A minibinder against a VOC family protein from Delftia

The target is a VOC family protein from Delftia: MIRVPIFVKDINIALDFYCKKLPFKLSHEINENSKYFSIEGISSNYSIQVSERNEEKWDAILADRSYWVQFYKADVWDLYKKISGKIPEHDGPAEKTPNGHIYGIHECPGGAYASIYDPFGTRLDFFEW

The starting binder has 68 residues: VNYILDSDDDGSIKIAIIEEGDGYKITMKNVTKEEAEEFIKDIVDDDDYEIEYEEDGDIITSYLIPKN

The site centres on the target strand from Tyr67 to Tyr72, which pairs with the binder's first strand through backbone hydrogen bonds. Alongside, the binder's helix lies against target Pro5, Lys57, Trp58 and Ile61. All structures and binding outcomes here are computed predictions, and none is measured. Each step mutates the current lead, the best design so far.

The first step is Y24E, and predicted binding moves sharply downward. Tyr24, on the binder's second strand, rests against target Met1, Ile2 and Tyr46 and hydrogen-bonds to the backbone of target Asn45. With glutamate, no reliable complex emerges, probably because a small charged group cannot replace the ring against these largely nonpolar neighbours.

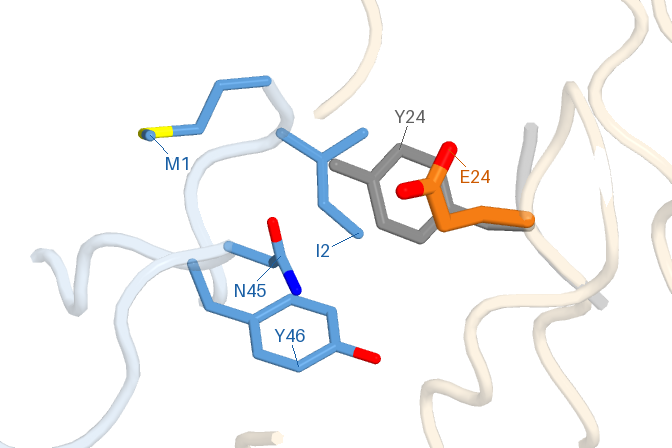
Y24E is overlaid on the earlier pose, with the old side chain gray, the new one orange, and target Met1, Ile2, Asn45 and Tyr46 blue. Only one of the repeated predictions is pictured each time, with dashes for its possible hydrogen bonds; the description keeps to bonds found in a majority of the models.

If the binder takes on I15Q, its engagement is expected to be severely impaired. Ile15, in the pairing strand, contacts target Tyr67 while its backbone bonds to target Trp68 and Gln70. The variant cannot be placed with confidence. Glutamine could make the same backbone bonds, so the hydrophobic side chain seems to matter.

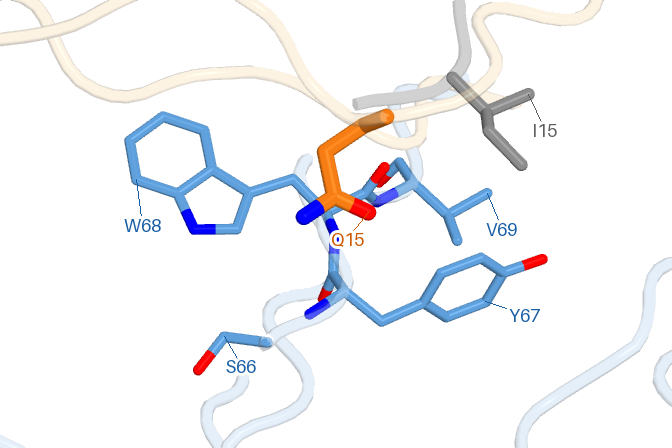
I15Q is overlaid on the earlier pose beside target Tyr67, Trp68 and Val69.

Swapping in I13D leaves a far weaker predicted binder. Ile13, in the same strand, nestles among target Leu62, Arg65 and Tyr67. Aspartate gives no dependable pose, suggesting that the nearby arginine cannot compensate for lost nonpolar contact.

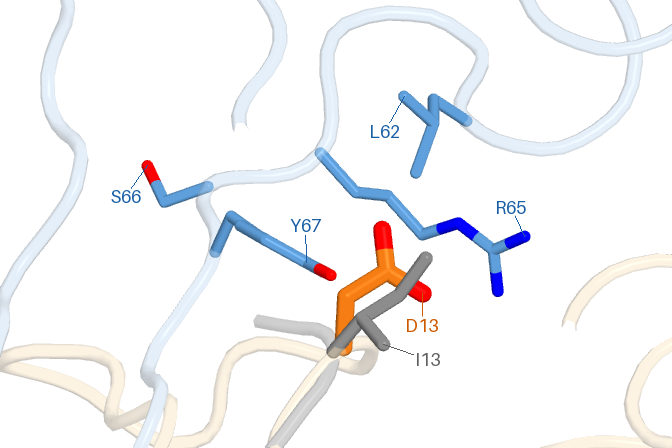
I13D is overlaid on the earlier pose among target Leu62, Arg65 and Tyr67.

For D10E+A16L, the direction of predicted binding is downward. In the binder, loop residue Asp10 only grazes target Trp68, and strand residue Ala16 only grazes target Gln70 and Tyr72. The variant's placement is uncertain, and such light contacts do not explain why.

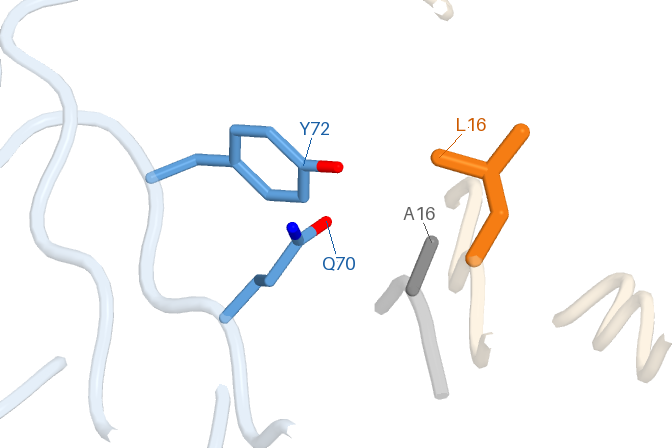
A16L is shown with target Gln70 and Tyr72.

With K14Y+I15Y, modelled engagement is greatly impaired. Binder Lys14 and Ile15 lie against target Trp68 and Tyr67 respectively, and the double tyrosine variant finds no convincing fit. The rings may be too bulky for the paired strands, though neither mutation can be blamed alone.

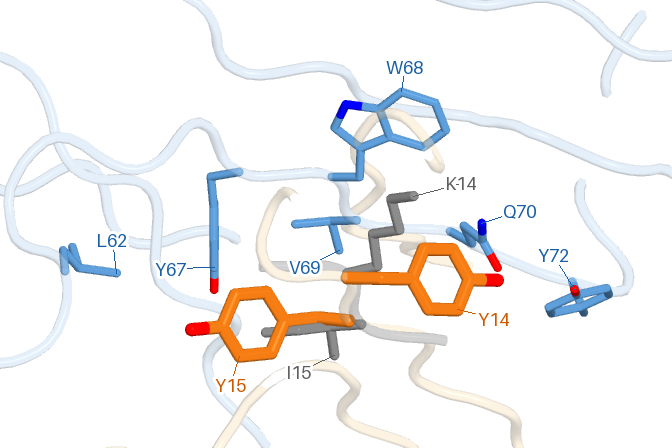
K14Y+I15Y is overlaid on the earlier pose near target Tyr67, Trp68 and Gln70.

Introducing D42I makes a stronger predicted binder, which becomes the current lead. Asp42, on the binder's helix, touches and hydrogen-bonds to target Trp58. Isoleucine keeps contact with that ring, reaches target Pro5 and makes a backbone hydrogen bond to target Arg3. The gain may come from nonpolar packing, the new backbone bond, or both.

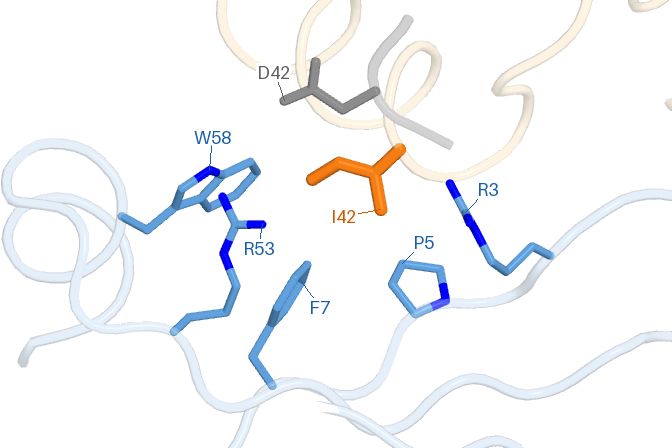
D42I is shown with target Arg3, Pro5 and Trp58.

S12M+F39S sends predicted binding steeply downward. Binder Ser12 sits in a loop against target Ser66 and Trp68, while Phe39 extends from the helix to target Phe7 and Tyr67. No trustworthy pose remains. Losing the aromatic ring is a plausible cause, but the loop mutation may contribute.

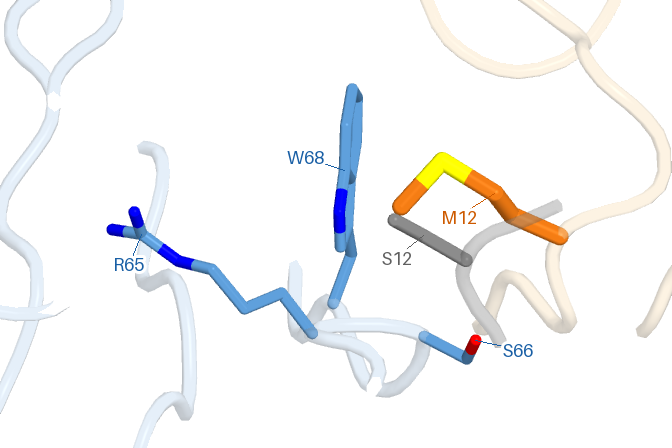
S12M is shown with target Arg65, Ser66 and Trp68.

If the binder takes on S12W+I13E+I43L+D45W, its predicted engagement suffers badly. Besides altering Ser12 and Ile13, this step replaces helix residue Ile43, which contacts target Ile2 and Pro5, and loop residue Asp45, which forms a salt bridge with target Arg3. The complex is no longer well defined. A carboxylate at binder position 13 recalls I13D, although four simultaneous mutations leave the cause open.

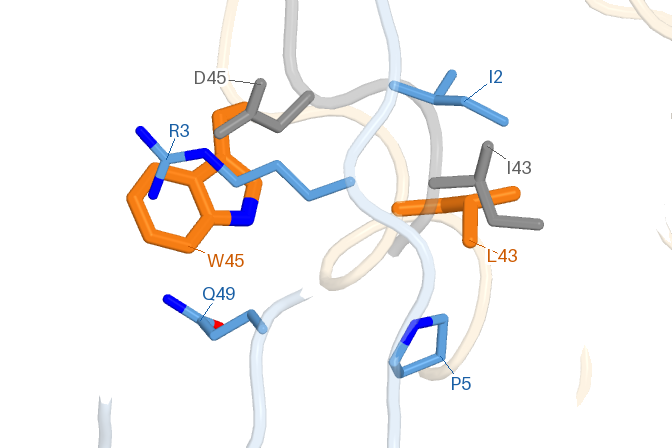
I43L and D45W are shown with target Ile2, Arg3 and Pro5.

Swapping in S7G+I43M yields a stronger predicted binder, and both mutations are carried forward. Binder loop position 7 has no lasting target contact before or after. Met43 keeps the backbone bond to target Arg3 and the contact with Pro5, but leans on Arg3 in place of Ile2. Elsewhere, binder Ile13 gains contact with target Ile61 and binder Glu38 with target Lys57, while binder Ile17 and Asp45 lose some packing. Methionine may help seat the helix, but an indirect effect of glycine is also possible.

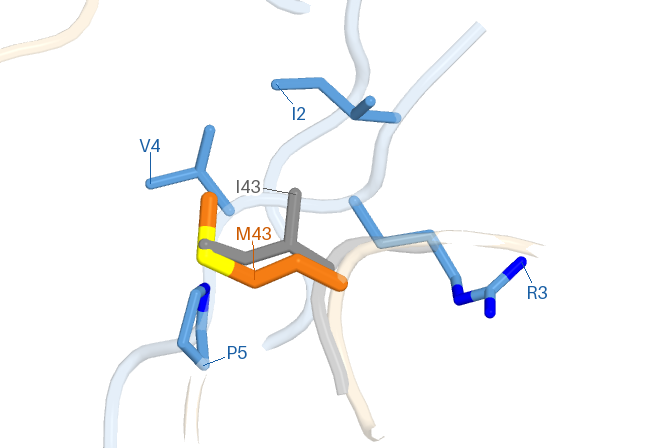
I43M is shown with target Ile2, Arg3, Val4 and Pro5.

For Y3F+F39Y, predicted binding stays about level, and the current lead stands. Binder loop residue 3 moves from target Pro109 to Phe127 and Trp129. Binder Tyr39 retains target Pro5 and Tyr67 and hydrogen-bonds to the Pro5 backbone, but gives up Trp58 and Ile61. The binder's Ile13 and Ile15 also lose packing as other contacts form, so gains and losses may cancel.

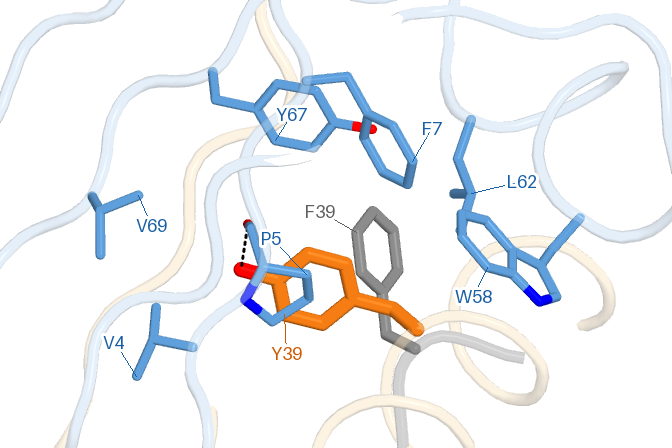
F39Y is shown with target Pro5, Trp58 and Tyr67.

With Y49S+L64M, engagement is expected to be impaired. Tyr49, on the binder's third strand, hydrogen-bonds to the backbone of target Met1, whereas serine makes no persistent contact. Met64, on the fourth strand, packs against target Ile2, which leucine hardly reaches. The added packing apparently fails to offset the lost bond, though the mutations are not tested separately.

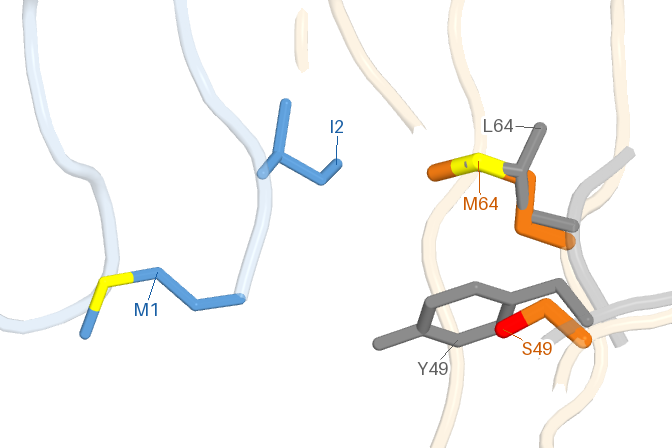
Y49S+L64M is shown with target Met1 and Ile2.

The reversion I42D leaves an about equally good predicted binder, and the current lead keeps Ile42. Aspartate loses target Pro5 but still touches Trp58, retains the backbone bond to Arg3 and adds a salt bridge to Arg53. The starting aspartate has neither of those polar contacts, which may explain why isoleucine's earlier advantage disappears in this background.

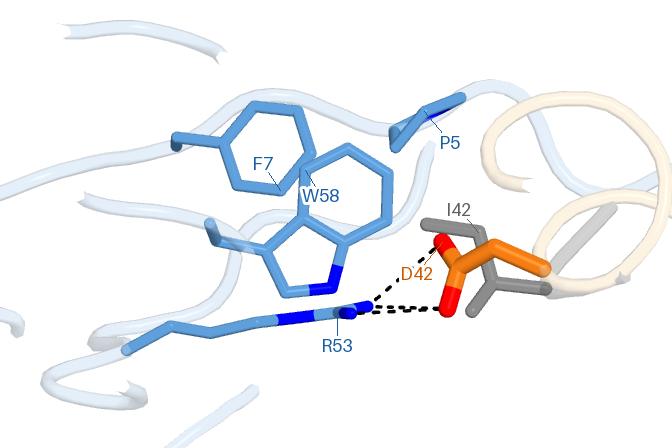
I42D is shown with target Pro5, Arg53 and Trp58.

F39V moves predicted binding downward. Binder Phe39 now spans target Pro5, Trp58, Ile61 and Tyr67, whereas valine merely brushes Pro5. Its helix neighbour Glu38 also loses packing against target Lys57 and Trp58. Hydrophobicity alone seems insufficient here without the reach of a ring.

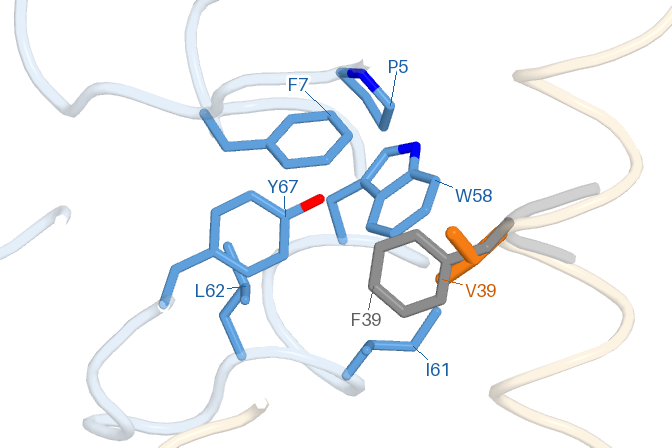
F39V is shown with target Pro5, Trp58, Ile61 and Tyr67.

If the binder takes on I15Q+M43N, its modelled engagement is severely impaired. Polar amides replace the side chains that cover target Tyr67, Arg3 and Pro5, and no reliable pose results. I15Q is very damaging alone in the starting design, so this step says little about asparagine.

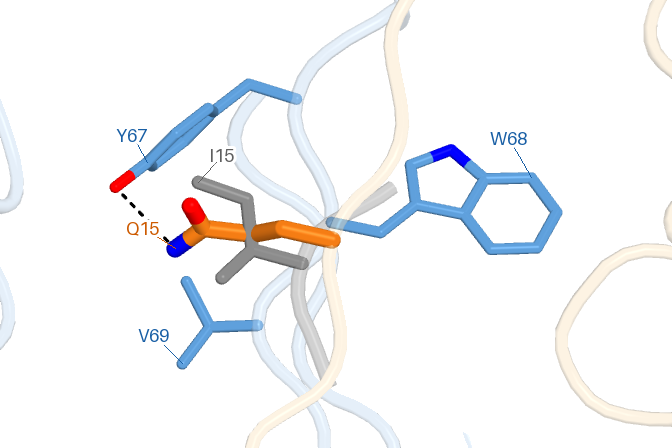
I15Q is shown with target Tyr67, Trp68 and Val69.

Swapping in G11Y+A16S+E19K+D45E gives a stronger predicted binder and a new current lead. In the binder's loop, Tyr11 lies against target Arg65, which glycine scarcely meets. On the pairing strand, Ser16 keeps contact with target Tyr72 and adds a hydrogen bond to Gln70. Binder Lys19 still touches target Asn45 but trades the hydrogen bond there for a backbone bond to Lys73. Binder Glu45 preserves the salt bridge to target Arg3 and adds packing against it. These additions plausibly reinforce the rim of the interface, but none can be credited alone.

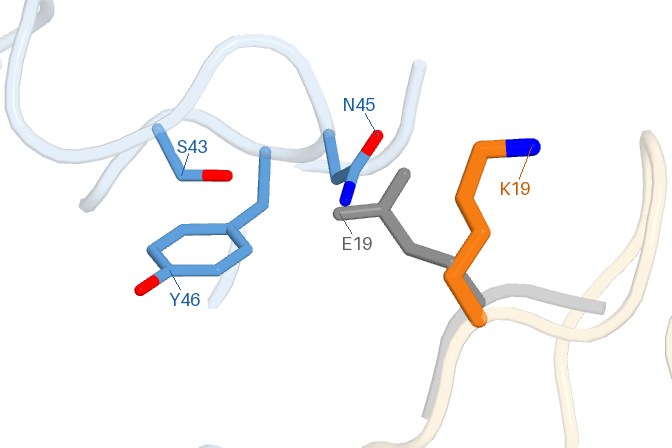
E19K is shown with target Ser43, Asn45 and Tyr46.

With I17E, predicted engagement is greatly impaired. Binder Ile17 contacts target Val4 and Phe71, and its backbone pairs with Gln70 and Tyr72. Glutamate loses all of this, only skimming target Asn45 as the binder shifts. The likely cause is the cost of burying a charge against a nonpolar patch.

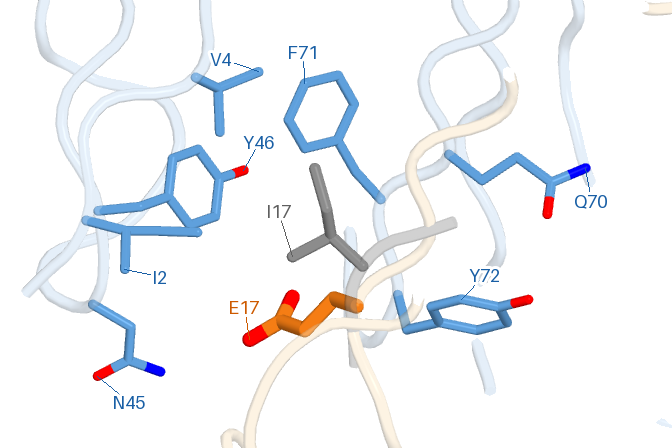
I17E is shown with target Val4, Asn45, Gln70, Phe71 and Tyr72.

For I15K+E45Y, predicted binding falls steeply. Lysine puts a charge beside target Tyr67, tyrosine removes the salt bridge to target Arg3, and the binder has no assured placement. Either could hurt, although every variant that replaces Ile15 fares similarly.

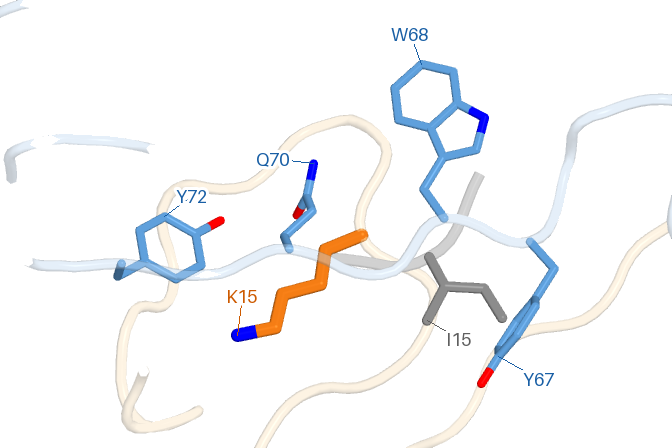
I15K is shown with target Tyr67, Trp68 and Gln70.

The best design overall carries S7G+G11Y+A16S+E19K+D42I+I43M+D45E. Its interface is confidently modelled, and it is predicted to bind far better than the starting design. Its sequence is: VNYILDGDDDYSIKISIIKEGDGYKITMKNVTKEEAEEFIKIMVEDDDYEIEYEEDGDIITSYLIPKN

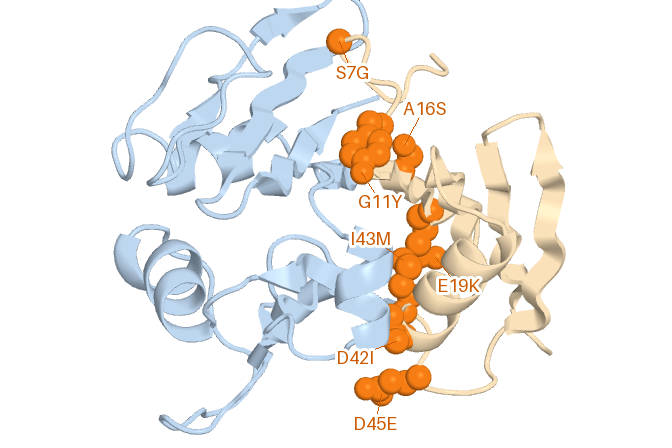
The final complex shows the target in pale blue and the binder in pale orange, with side chains that differ from the start as orange spheres.

Against this target, the predictions favor a binder strand paired with target Ser66 through Tyr72, with isoleucines at binder positions 13, 15 and 17 covering target Leu62, Tyr67, Val4 and Phe71. They favor an aromatic ring at binder position 39 over target Pro5 and Tyr67, and tyrosine at 24, and probably at 49, near the target's amino terminus. Binder positions 42 and 43 do well with backbone bonds to target Arg3, with either isoleucine or aspartate at 42 and methionine at 43. An acidic residue at binder position 45, together with Tyr11, Ser16 and Lys19, is favored as a group. The predictions disfavor a small side chain at 39, glutamate at 24 and, most consistently, charged or polar replacements for the isoleucines of the pairing strand.